An aspartate wedged in sequence between a leucine and a threonine, with a glutamate one helical turn away, gave this site its character: negative charge right beside greasy side chains. The mostly helical surface belonged to a DUF1707 domain-containing protein from Actinomycetes, and the binder was a 72-residue minibinder. Nothing here was measured, and every structure and outcome is a prediction.

The target sequence: MLAMSDDLPDLRASHGDRDRVVDALRIAAGEGRLDAEELDTRLERALAARTLRELAGLTADLWPAADDVLVLEQGGGKYVKDGHWRVPGRIRLRTQHARVTLDFTHAVITASVLRIDAEMVHSKLLIVGAPGIVTNADGLNRTYSKVKLHSRDAAADPLLRIELVGALVHAKVIERRPRR

The starting binder: SLDLILEAYIRFADGAFEKAEMTLGEAIELVRKNPGAVIHARVLDPSIPLRFIIKTDEEGRLIVKVEPAPPD

In silico complex, binder last:
Amino acid sequence: MLAMSDDLPDLRASHGDRDRVVDALRIAAGEGRLDAEELDTRLERALAARTLRELAGLTADLWPAADDVLVLEQGGGKYVKDGHWRVPGRIRLRTQHARVTLDFTHAVITASVLRIDAEMVHSKLLIVGAPGIVTNADGLNRTYSKVKLHSRDAAADPLLRIELVGALVHAKVIERRPRR
Amino acid sequence: SLDLILEAYIRFADGAFEKAEMTLGEAIELVRKNPGAVIHARVLDPSIPLRFIIKTDEEGRLIVKVEPAPPD
């Protein structure tokens, strides 16, 4: 098995993928980026979409290009991003003795890649994933650290690719799926 | 059948937006009671690959469009 992505630039969309784009369209309309007629047109296209590429095209023009960076410097304690948070292009994560949760199950995804630059010491990062989201941690340098990713969905062109880079020292990065 | 259960997205005329499960009959009733609302829905049962667009026109006449749903 092997021709991993030769013929899969258009990974098939799931109902969850369509729902996530519908939520993004709702948020955009609430921010005044779409009027009712265009919202209806894009909702129809989202619910009829067969591929992740089709879905990505429905939101591509709705928010500024992602040069936004979320900086998280956390010493001790717990930090949670969940709900309909807008996923930035980059997260710069620097933690000591902290627990950080990034929950993507209802996140607003407007770009195809999130880069997380992580410098974590005695800390835990929990990524709660969703269909169409793939996490790559090959760029992490690990010292006395554990990385456990919930297997890649067989996605050649996912809705979001999370790229983790940086350094872990006595830290954990764990990805799991939301419970049903 | 009016008893088909749908996963429905309701856009009200004022811009309010809801997601709900309802029957096709309930969806029709909702648009009749809410002029200007548009419901975009799929049949919840995956063995019935249909989606609906349900609204009323400017004269209050019911419009129900039936389309294929994407497979999966």

The binder met the target mainly with its strands. Its R11, V38 and H40 gathered around that aspartate, the target's D40, while its E7, Y9 and K19 faced another, D19. Binder P70, in a loop near the end of the chain, lay against target R18, L47, A48 and A49. Each new design was built on the best so far, the working design, and compared with it.

The first design replaced R with Y at position 42, and it ranked lower. The arginine, on the binder's third strand, had rested against target H15 and hydrogen bonded to it. With tyrosine there was no reliable placement of the binder, so losing that bond was only a possible explanation.

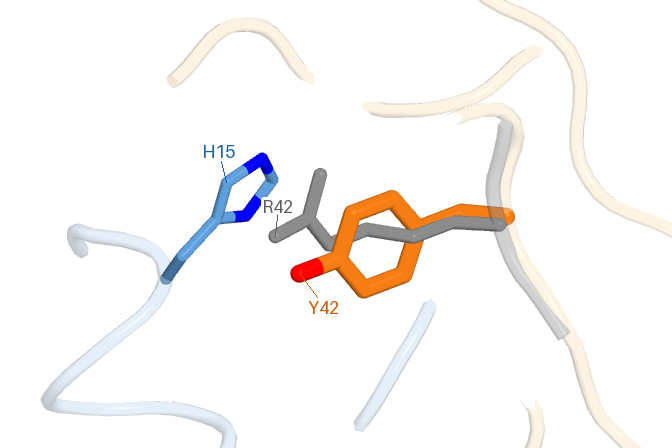
R to Y at binder position 42 near target H15, with the old side chain in gray, the new one in orange and target residues in blue. Only one of the repeated predictions is pictured each time, with dashes for its possible hydrogen bonds; the text follows the consensus of the predictions, so the two can differ.

H to S at position 40, together with D to S at position 72, came out far behind in the prediction. Binder H40 had hydrogen bonded to target D40 and packed against both it and L43, whereas binder D72 had only grazed the stretch around H15. The complex became uncertain. Serine is too small to fill in for a histidine ring, which made position 40 the likelier cause, though the replacements were not separated.

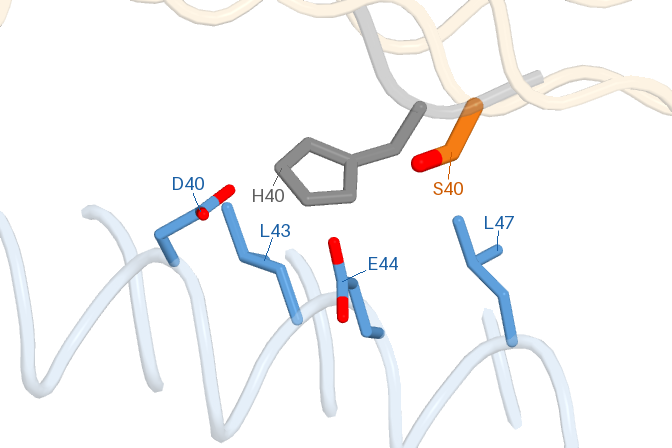
H to S at binder position 40, with target D40, L43, E44 and L47.

Next came F to Y at position 17 and P to R at position 71, a pair expected to hurt. On the second strand, F17 had touched target V22, R26 and L43; tyrosine kept V22 and R26 but let go of L43. In the loop, P71 had hardly reached the target, while R71 made a backbone hydrogen bond to target R12 and binder D72 settled against S14. These gains were not enough.

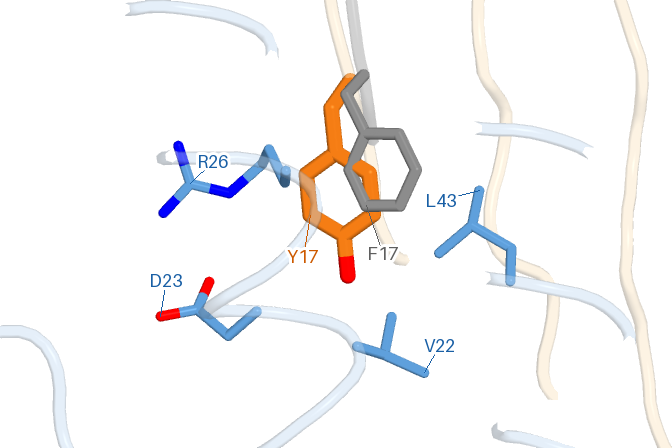
F to Y at binder position 17, with target V22, D23, R26 and L43.

Changing R to Y at position 51 made the binder less likely to bind, by the model. R51, on the fourth strand, had packed against target A48, and no trustworthy arrangement emerged for the tyrosine. A flexible, positive side chain may have suited this spot near the acidic target E44 better than a rigid ring.

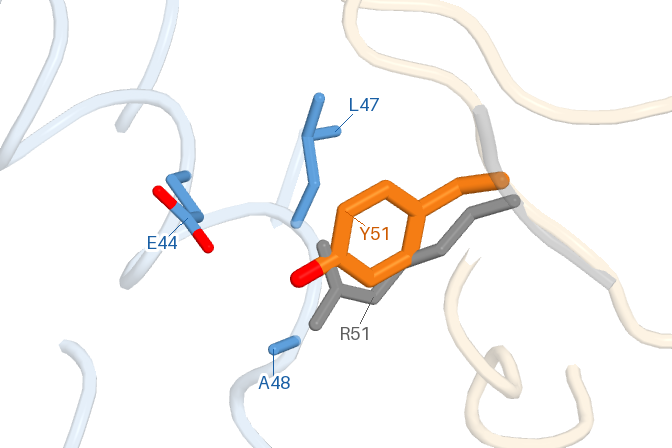
R to Y at binder position 51, with target E44, L47 and A48.

With R to F at position 11, the design ranked far lower. This first-strand arginine had done two jobs, packing against target L39 and D40 and forming a salt bridge with D40. Phenylalanine offers a greasy surface but nothing for a carboxylate to pair with, which may be why the model could no longer dock the binder convincingly.

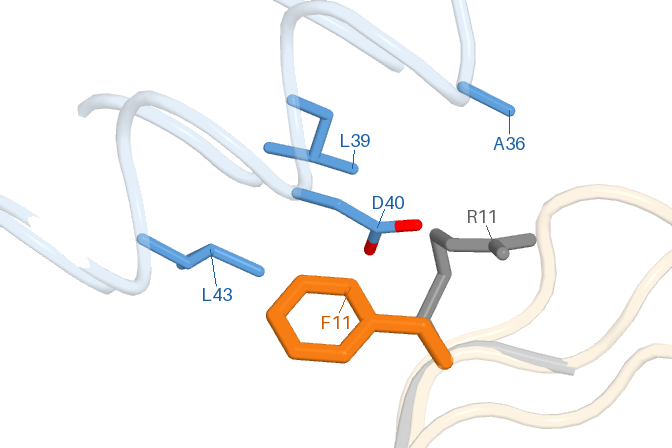
R to F at binder position 11, laid onto the earlier design's pose, with target A36, L39, D40 and L43.

F to Y at position 17, this time alone, came out behind. Again the ring stayed against target V22 and R26 and lost L43. The added hydroxyl gained no hydrogen bond, so it plausibly brought a polar group into a partly greasy patch for no return. This replacement could lower the ranking without any change at position 71.

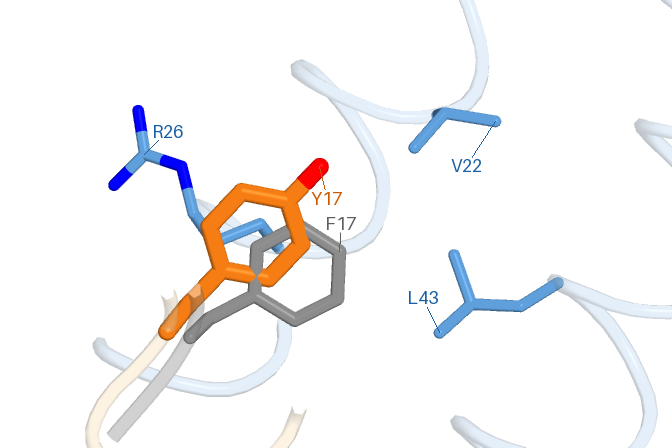
F to Y at binder position 17, with target V22, R26 and L43.

A design combining I to K at position 5 with R to A at position 51 was expected to hurt binding. Position 5 had no lasting contact with the target either way. Alanine at 51 gave up the contact with target A48, binder P70 shifted from R18 and L47 toward R50, and binder E67 ended up near the like-charged target E44. This fitted a preference for arginine at 51, although the lysine may have contributed.

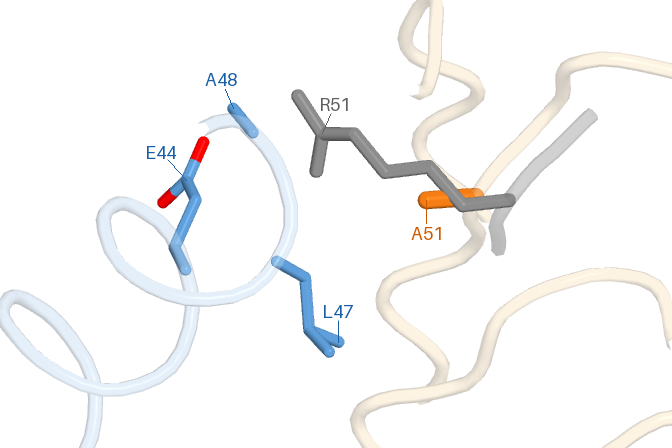
R to A at binder position 51, with target E44, L47 and A48.

Pairing R to Y at position 42 with P to G at position 70 put the design far behind, with no dependable model of the complex. Glycine removed the proline ring that had lain against target R18, L47, A48 and A49, and it would also loosen the loop. The drop was larger than with Y42 alone, suggesting that the proline mattered.

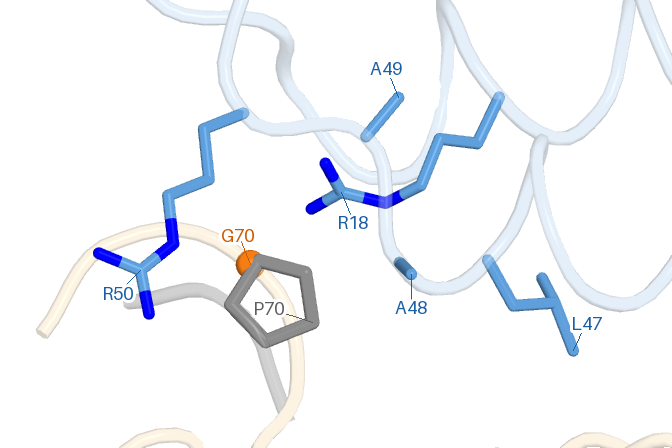
P to G at binder position 70, with target R18, L47, A48, A49 and R50.

E to R at position 7 and I to V at position 53 together ranked higher. E7 had held a negative charge close to target D19, and arginine turned that repulsion into a salt bridge, while binder K19 lost its own bridge to D19. The smaller V53 still packed on target E44, which now also paired with binder R51, and P70 picked up target R50. Relief of the charge clash was an appealing explanation, but neither replacement was tested alone. Both were carried into the working design.

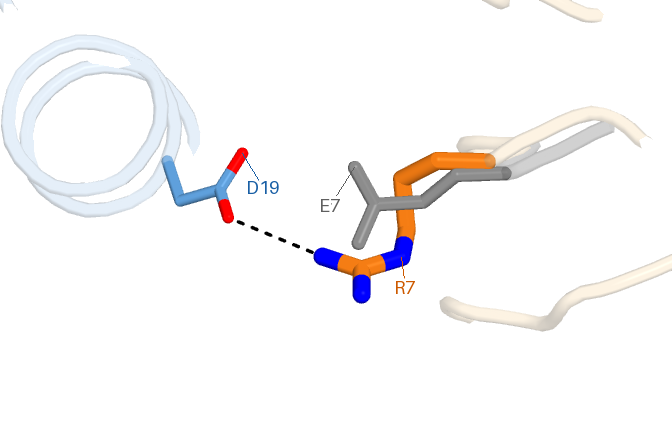
E to R at binder position 7, with target D19.

The model then put E to R at position 29 ahead. This residue sat on the binder's helix and made no stable contact with the target before or after. Elsewhere, binder R7 moved from D19 to hydrogen bond and pack with H15, K19 regained D19, F17 lost L43, and R42 stopped packing on H15. The contacts did not explain the gain, though a more positive binder might suit this acidic site. R29 was kept.

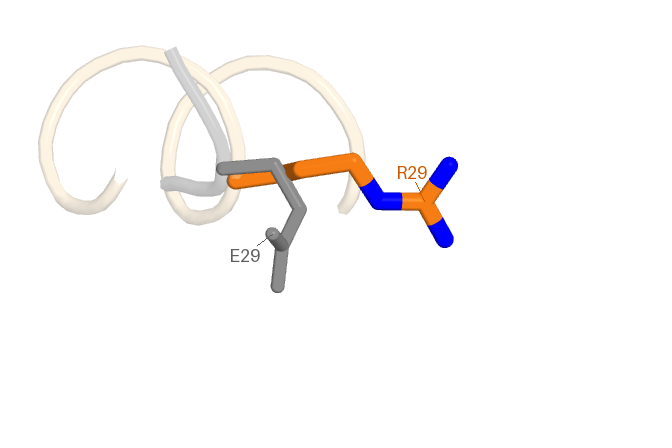
E to R at binder position 29, with no target residue close enough to be drawn.

A design with R to N at position 11 and H to R at position 40 was far less likely to bind, by the model, and had no clear docked position. Both of the binder's polar partners for target D40 had changed at once. Asparagine is short and neutral, and arginine, despite its charge, may not have fitted where the compact histidine met L43. The effects could not be told apart.

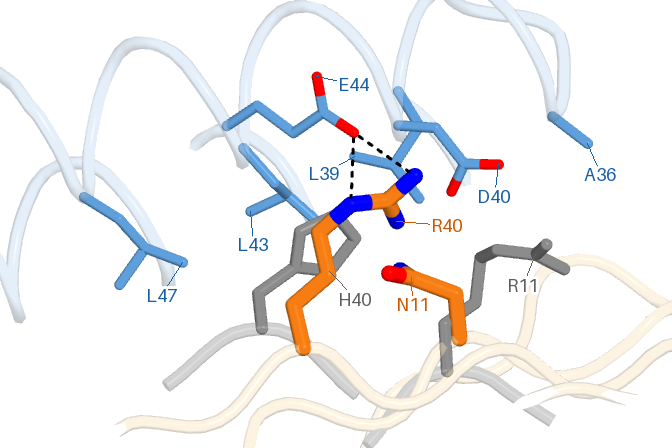
H to R at binder position 40 and R to N at position 11, with target A36, L39, D40, L43, E44 and L47.

R to Y at position 7 with D to W at position 72 left the ranking about level. Y7 still packed on target H15 but hydrogen bonded to D19 instead. W72 kept the contact with H15 while giving up the aspartate's salt bridge to R18. Binder P70 gained target R18 and L47 as R42 withdrew from them. Gains and losses apparently balanced, hinting that position 7 need not be positive, and the working design stayed as it was.

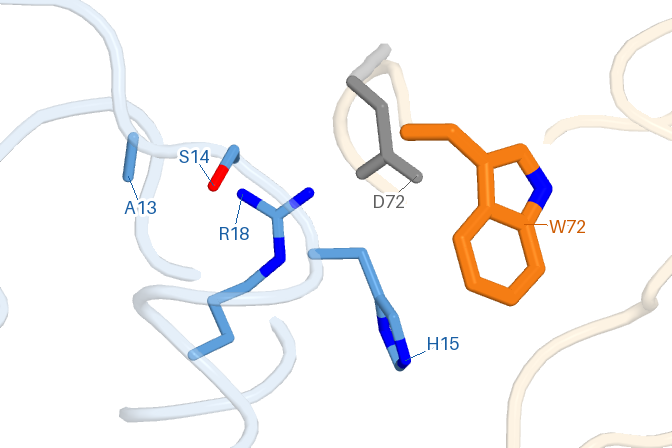
D to W at binder position 72, with target A13, S14, H15 and R18.

After A to V at position 41, the design fell far behind in the prediction. The alanine had only brushed target L47, and valine made no persistent contact. Binder R7 swung from H15 back to D19, H40 reached E44 and R42 touched H15, none of which accounted for so large a drop. Neighboring side chains on a strand point opposite ways, so the bulkier valine may have crowded the binder's own core.

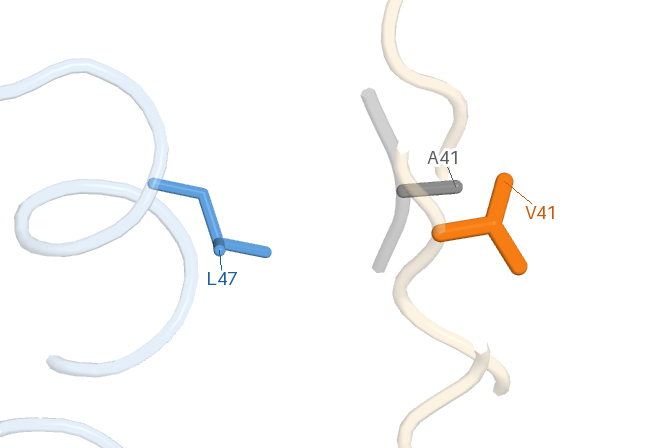
A to V at binder position 41, with target L47.

Replacing Y with N at position 9 was expected to hurt badly. Tyrosine had matched the mixed surface, its ring against target V22 and L47 and a hydrogen bond reaching D19. Asparagine can hydrogen bond too, but probably lacked the reach and bulk to do both jobs, and the model found no convincing complex.

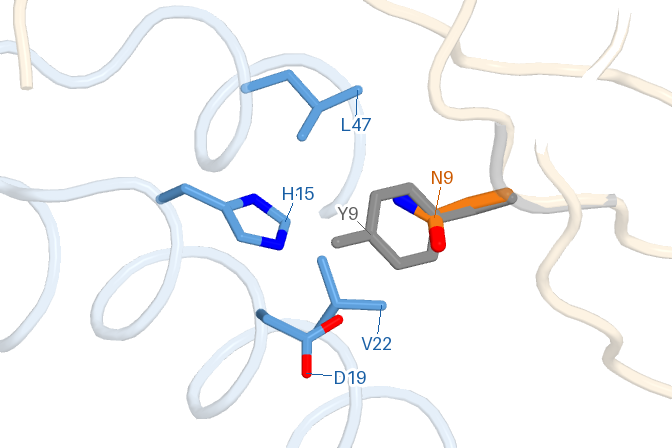
Y to N at binder position 9, laid onto the earlier design's pose, with target H15, D19, V22 and L47.

R to Y at position 42, made on the current working design, came out ahead. Here R42 had been packing on target R18 and L47 and hydrogen bonding to the L47 backbone, which placed its positive charge near that of R18. Tyrosine removed this clash and packed on H15. Binder P70 regained R18 and L47 and H40 reached E44, while R7 left H15 and D72 lost its bridge to R18. The same replacement had ranked lower in the starting binder, where R42 bonded to H15, so its value seemed to depend on what the arginine was already doing. Y42 was kept.

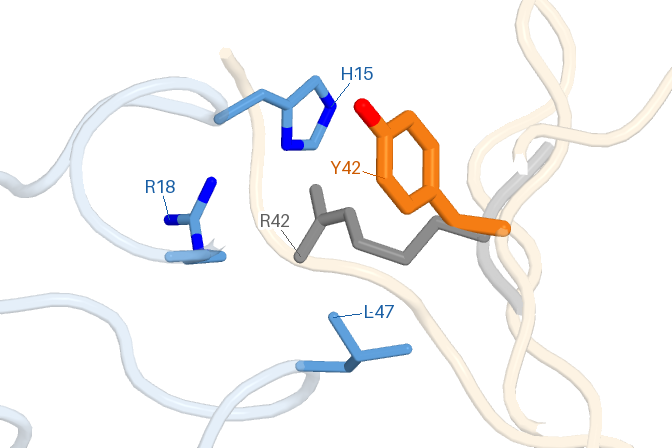
R to Y at binder position 42, with target H15, R18 and L47.

That design was the best overall, carrying R7, R29, Y42 and V53. It ranked far higher than the start, with a confidently predicted interface.

The final binder: SLDLILRAYIRFADGAFEKAEMTLGEAIRLVRKNPGAVIHAYVLDPSIPLRFVIKTDEEGRLIVKVEPAPPD

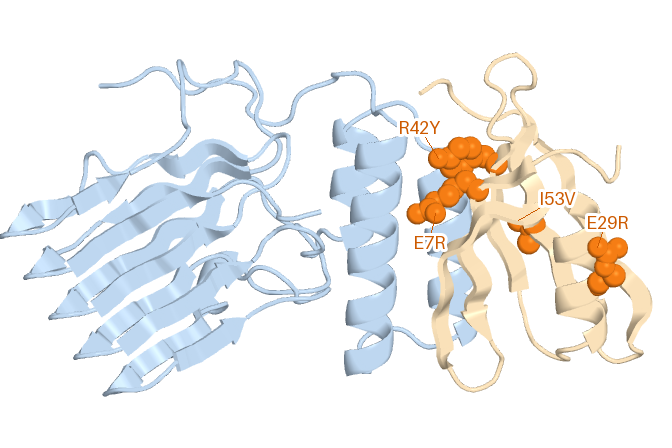
The whole final complex, with the target in pale blue, the binder in pale orange and the side chains that differ from the start as orange spheres.

The predictions favored a binder that answered the target's acidic residues with positive side chains: R11 for target D40, R7 and K19 for D19, K19 also for D23, and R51 and K65 for E44. Between these charges they favored rings, with Y9 spanning target D19, V22 and L47, F17 on V22 and R26, H40 at D40 and L43, and P70 against R18 and the stretch from L47 to R50. Tyrosine at 42, against target H15, was favored only once the other retained replacements were in place.

They argued against removing the charge at binder position 11 or 51, shrinking Y9, adding a hydroxyl to F17 or enlarging A41. Less directly, they also discouraged replacing H40 or P70, and leaving a like charge beside target D19 or R18.